Scientist: The target is an ArsR/SmtB family metalloregulator from Ectobacillus ponti: MAISKERFEEVADQLRVLSHPTRLQIMSLLFQNEKMNVSTIHATLDIPQSTASQHISKLKSAGLVQGTRDGLEILYEVNKENVQELKQAIQKAS

The starting nanobody, numbered sequentially, is: QVQLQESGGGLVQPGGSLRLSCAASGTISDIDYMGWYRQAPGKERELVASIFLGVVKTYAESVEGRFTISRDNVKNTLYLQMNSLKPEDTAMYYCRDYVSGSWGQGTQVTVSS

The predicted pose of the binder on its target:
Amino acid sequence: MAISKERFEEVADQLRVLSHPTRLQIMSLLFQNEKMNVSTIHATLDIPQSTASQHISKLKSAGLVQGTRDGLEILYEVNKENVQELKQAIQKAS
Amino acid sequence: QVQLQESGGGLVQPGGSLRLSCAASGTISDIDYMGWYRQAPGKERELVASIFLGVVKTYAESVEGRFTISRDNVKNTLYLQMNSLKPEDTAMYYCRDYVSGSWGQGTQVTVSS
Repeated sequence: MAISKERFEEVADQLRVLSHPTRLQIMSLLFQNEKMNVSTIHATLDIPQSTASQHISKLKSAGLVQGTRDGLEILYEVNKENVQELKQAIQKAS
Repeated sequence: QVQLQESGGGLVQPGGSLRLSCAASGTISDIDYMGWYRQAPGKERELVASIFLGVVKTYAESVEGRFTISRDNVKNTLYLQMNSLKPEDTAMYYCRDYVSGSWGQGTQVTVSS
């Protein structure tokens, strides 16, 4: 199965974004708690809320996390389909 | 439900090596995200190393260059190769599956002359 040049670039970006301890901690929390707002994430990790927001934004821009509005807040979760596709792309390239 | 069983711990002299294994069974997710933690007496459990999708690895600063995390997707087994062991590495070592949140029961590593 061939992977397009655009897909290779997307995979490289996703791996670059994941290569950060704080972003991996956020992914871990979202796997275990399904959905979380930024207030809970920053408090659980004991980091500034602005720092958590910046990391969440990078994960979201890379397609690894998605947000759903629930009232006045946004609940974030792992984009499991995109992470599974990333895994499949990694397996294909290796 | 994921069950995790650690093995490979033991008593070793400073400078020695050990390889820890963590066998995973049960309902295993297609997304593989696992790690090793350790807890010394009187201390909090701390992250030692993690691996995501078989390729994205992190290490605690205190073990970087000495420990190597890896995973066998066929056997669903997580490994921790521990080289150049020091007395401060003495702890109970725990395997974690981040997707399920499950923990193993631990395997003791003791580094003493």

Where does it sit?

Colleague: On a largely helical surface, where target L18, L24, F31, V83 and I90 form a hydrophobic patch bordered by S28, Q32 and K87. Every structure and change in binding here is computed, with no measurement to confirm it.

Scientist: In CDR1, binder D30 hydrogen-bonds to target K87 through backbone. Y33 packs against target L24, S28 and F31 and bonds to L24's backbone. Is this binder improved by D30->S/Y33->N?

Colleague: It appears not; predicted binding worsens sharply, and no reliable pose emerges. Asparagine probably covers too little of the patch.

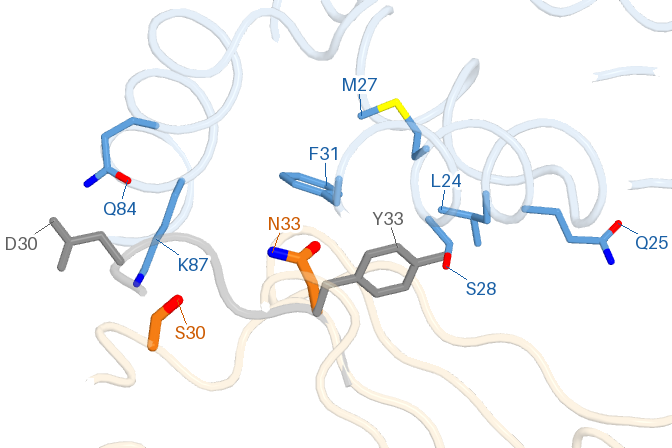
D30->S/Y33->N overlaid on the earlier pose near target L24, F31 and K87, with old side chains gray, new ones orange and target residues blue. In every panel, a dashed line is a polar contact in that particular model; the text goes by what most predictions agree on, which may be fewer bonds.

Scientist: In CDR3, Y98 touches target S28 and makes a backbone bond to Q32. Real talk, is Y33->F/Y98->F bad news for binding?

Colleague: No, good news: predicted binding rises greatly, making this the parent sequence. F98 keeps the old contacts, while F33 gives up the hydrogen bond and adds target M27. A wholly nonpolar ring may suit that greasy spot, though both swaps could contribute.

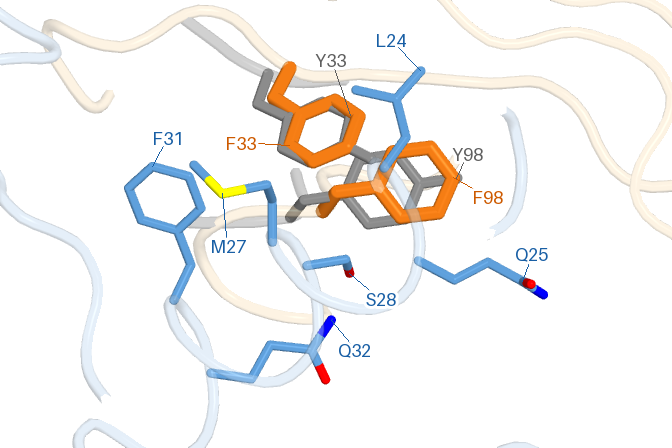
Y33->F/Y98->F beside target M27, S28, F31 and Q32.

Scientist: In CDR2, F52 sits against target L18, L24 and F31, and V56 against L18. Is F52->W/V56->M harmful or helpful?

Colleague: Very harmful, the predictions say. W52 reaches target M27 and M56 reaches L15, but binder F33 loses M27. The extra bulk may crowd it out.

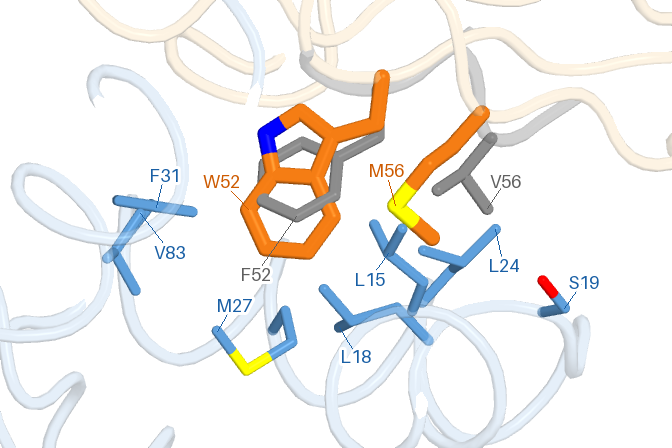
F52->W/V56->M among target L15, L18 and M27.

Scientist: With V56 on target L18 and F98 on S28 and Q32, does V56->F/F98->Y improve the binder?

Colleague: It appears not; predicted binding worsens. F56 adds target L15, L24 and I90, but binder F33 loses L24 and Y98 lacks the backbone bond. Those losses may outweigh the added packing.

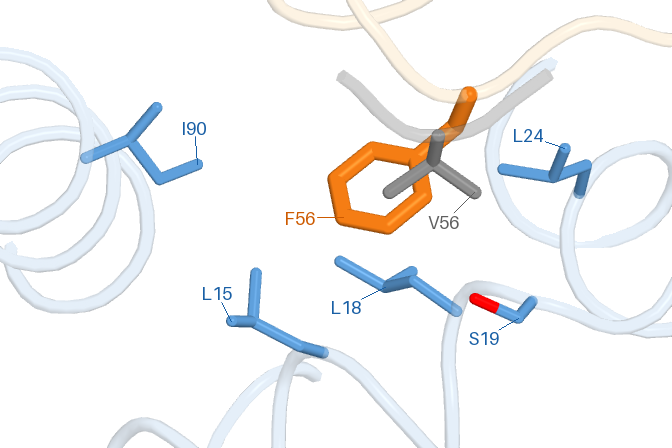
V56->F near target L15, L18, L24 and I90.

Scientist: Is F52->W/F98->H bad news, changing the rings on target L18 and S28, respectively?

Colleague: Yes, modelled binding suffers badly. H98 keeps the same contacts and W52 adds target M27 and V83, so the contacts don't explain the drop.

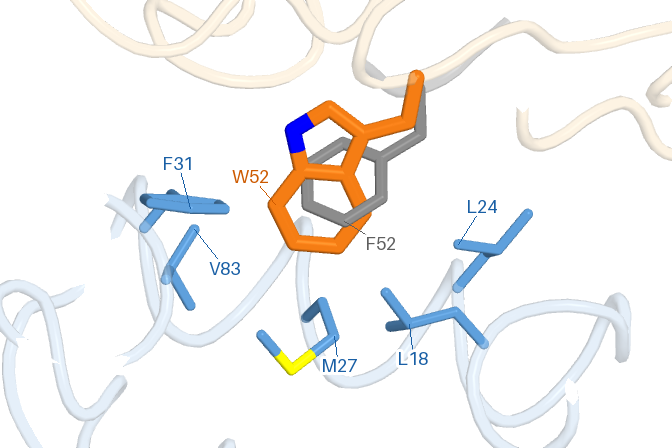
F52->W near target L24, M27 and V83.

Scientist: Beside F52 on the patch, binder L53 lies against target L86, K87 and I90. Is F52->I/L53->R harmful or helpful?

Colleague: Strongly harmful, by prediction, with no dependable pose. Isoleucine may underfill the ring's space, and arginine would bring positive charge beside target K87.

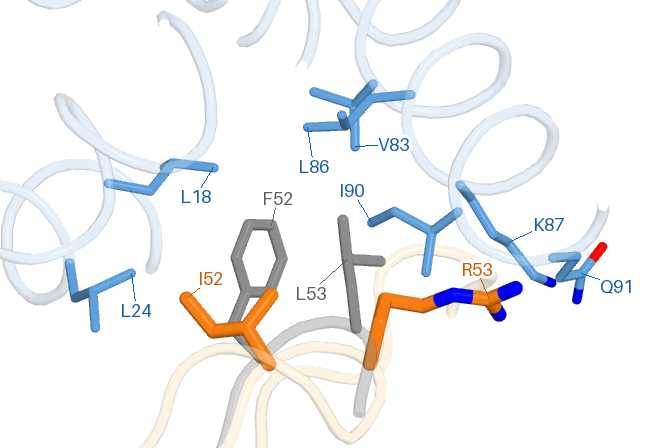
F52->I/L53->R overlaid on the earlier pose near target L18, K87 and I90.

Scientist: D30 now bonds to target Q84 as well as K87, and T58 in CDR2 only grazes L24. Does D30->S/T58->V improve things?

Colleague: It appears so; predicted binding rises, and this becomes the parent sequence. S30 keeps only the K87 bond. V58 nestles against target S19, P21 and L24, and binder V56 gains S19. Trading threonine's hydroxyl for a methyl plausibly suits that proline and leucine. Serine's acceptance here also points to N33 as the first round's problem.

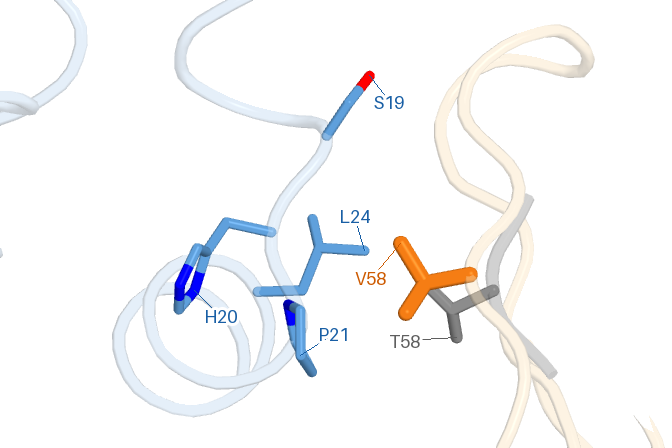
T58->V beside target S19, P21 and L24.

Scientist: F52 still covers target L18, L24 and F31, while G101 in CDR3 skims Q32. Real talk, is F52->W/G101->T bad news?

Colleague: Yes, predicted binding falls steeply, and the pose is uncertain. Every W52 variant so far fares poorly, though losing glycine might also strain the loop.

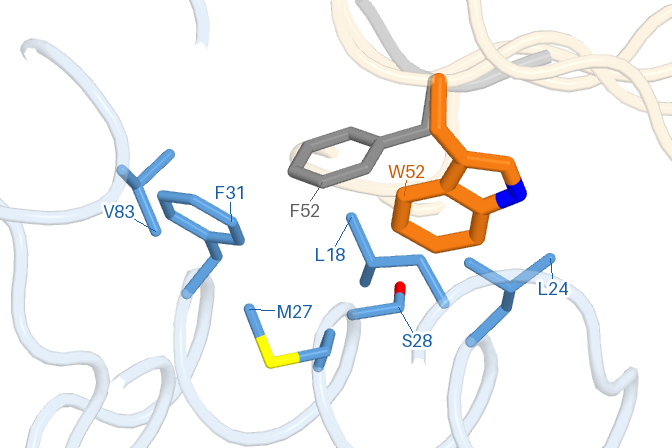
F52->W near target L18, L24 and F31.

Scientist: I31 in CDR1 rests on target F31, and S50 in CDR2 brushes L24. Is I31->W/S50->R harmful or helpful?

Colleague: Very harmful, as modelled. W31 adds target K80, V83 and Q84, and R50 meets L24 and Q25. Pressing a charge against leucine may cost more than those contacts return.

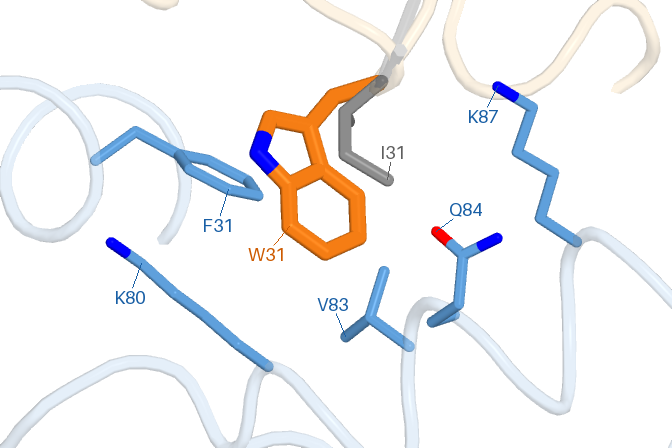
I31->W near target F31, K80, V83 and Q84.

Scientist: S30 has its backbone bond to target K87, and F52 its hydrophobic contacts. Is the binder improved by S30->K/F52->V?

Colleague: It appears not; predicted binding is far weaker, with no trustworthy pose. Valine probably leaves a gap, and lysine could repel target K87.

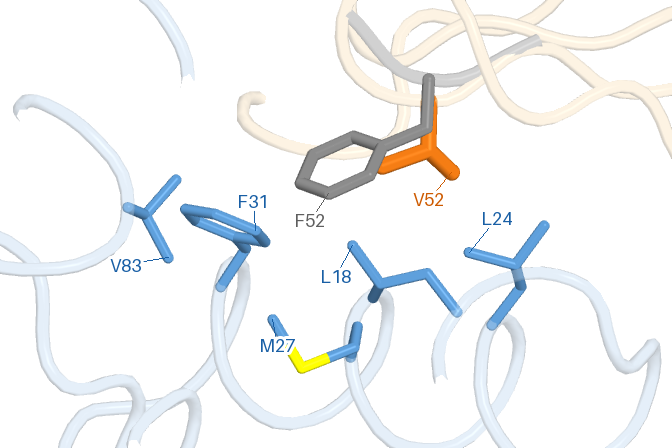
F52->V overlaid on the earlier pose near target L18, L24 and F31.

Scientist: F33 and F52 both touch target L24 and F31. Is F33->P/F52->V bad news?

Colleague: Yes, computed binding suffers severely, and no convincing pose appears. Removing both rings likely hollows out the interface, and proline may distort CDR1.

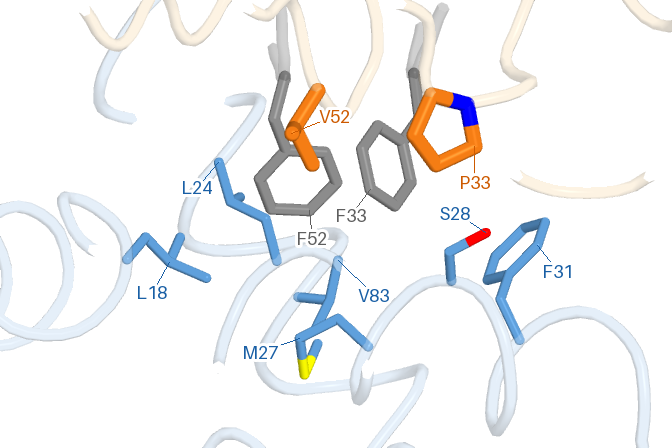
F33->P/F52->V near target L24, M27 and F31.

Scientist: F33 spans target L24, M27, S28 and F31, while S100 in CDR3 hardly reaches Q32. Is F33->Y/S100->T harmful or helpful?

Colleague: Harmful, the predictions suggest. T100 remains marginal. Y33 restores the bond to target L24 but loses M27, and binder V56 and V58 lose S19. As in round two, nonpolar packing seems worth more than that bond.

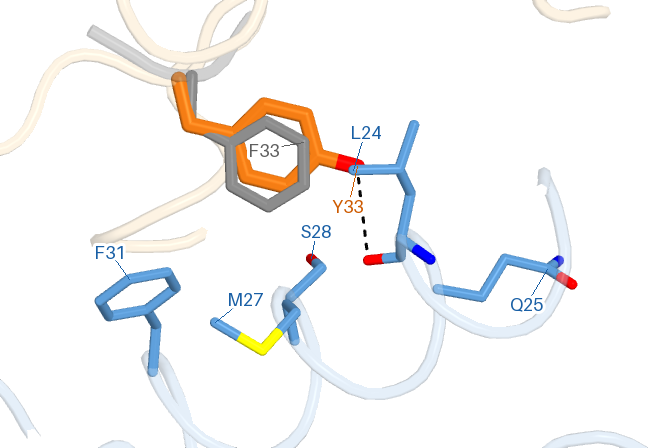
F33->Y beside target L24, M27 and F31.

Scientist: From those same parent contacts, does F33->D/S100->H improve the binder?

Colleague: It appears not; predicted binding worsens greatly. The pose shifts, D33 forms a salt bridge with target K87, and H100 finds no lasting contact. Binder F52 loses target L18. One ion pair probably can't replace the ring's packing.

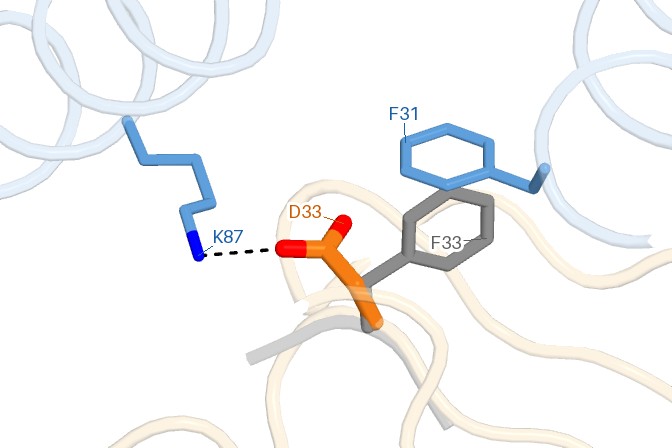
F33->D near target F31 and K87, with the old binder overlaid on the new pose.

Scientist: V56 touches target L18 and S19, and V58 touches S19, P21 and L24. Real talk, is V56->L/V58->T bad news?

Colleague: Yes, predicted binding suffers heavily. L56 trades target S19 for L15, and T58 retreats to a glancing contact with L24. Two compact valines seem to fit this loop better.

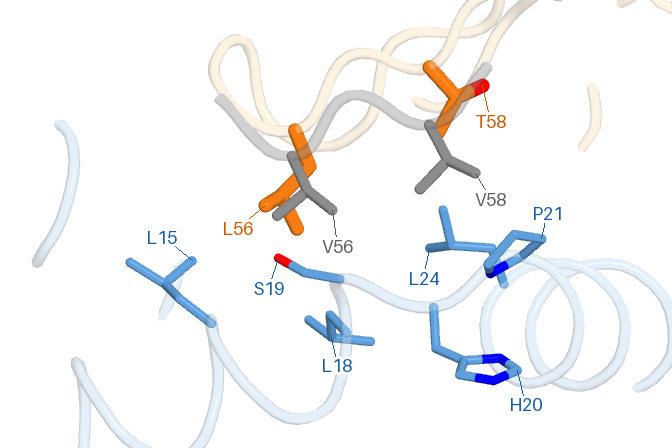
V56->L/V58->T near target L15, S19, P21 and L24.

Scientist: S50 just brushes target L24, while F98 packs against S28 and makes a backbone bond to Q32. Is S50->G/F98->Q harmful or helpful?

Colleague: Helpful, by prediction, so this becomes the parent sequence. G50 has no steady contact. Q98 keeps the old contacts and adds side-chain and backbone bonds to target S28. Binder R96 bonds to target Q32, L47 meets Q25, and V58 adds H20. Glutamine likely suits this polar rim, and glycine may let the binder settle closer.

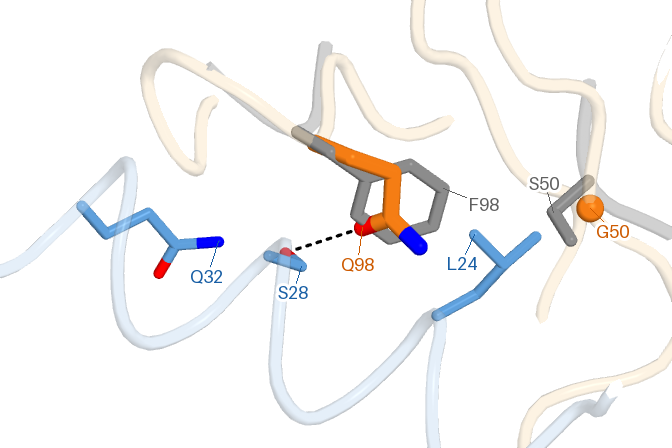
S50->G/F98->Q near target L24, S28 and Q32.

Scientist: With S30 bonded to target K87 and G101 skimming Q32, is the binder improved by S30->R/G101->F?

Colleague: It appears not; predicted binding drops sharply, leaving no credible pose. Arginine may repel target K87, or phenylalanine may disrupt CDR3.

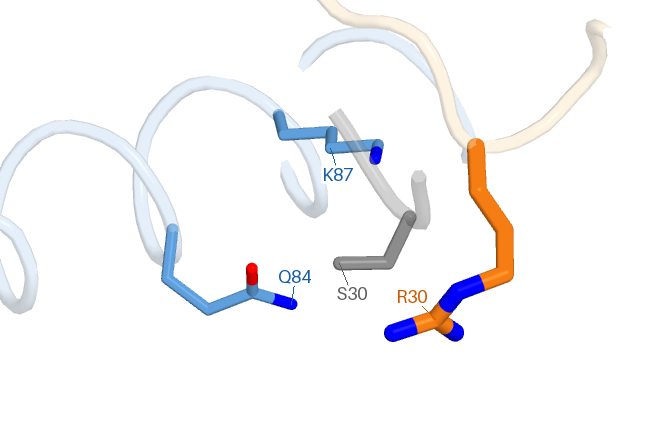
S30->R near target Q84 and K87.

Scientist: Which design is best overall?

Colleague: The round fifteen parent, carrying D30->S/Y33->F/S50->G/T58->V/Y98->Q. Its modelled interface is confident, and it is predicted to bind far better than the start: QVQLQESGGGLVQPGGSLRLSCAASGTISSIDFMGWYRQAPGKERELVAGIFLGVVKVYAESVEGRFTISRDNVKNTLYLQMNSLKPEDTAMYYCRDQVSGSWGQGTQVTVSS

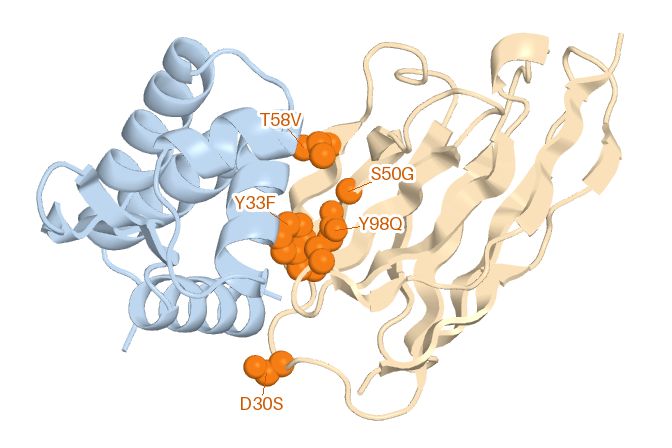
The final complex, with the target pale blue, the binder pale orange and side chains that differ from the start as orange spheres.

Scientist: So what does this target want?

Colleague: The predictions favor phenylalanines at binder positions 33 and 52, covering target L18, L24, M27 and F31. Around them, binder I31 and V99 meet target F31, L53 and V55 meet I90, and valines at 56 and 58 fit the stretch from L18 to L24. At the polar rim, they favor binder Q98 and R96 bonding to target S28 and Q32, with small residues at binder 30 and 50.

They disfavor replacing either phenylalanine, enlarging binder 56, or putting positive charge near target K87. Swaps always come in pairs here, so each individual preference is an inference. Added contacts alone are no guide, since several bulkier variants touch more of the target yet are predicted to bind worse.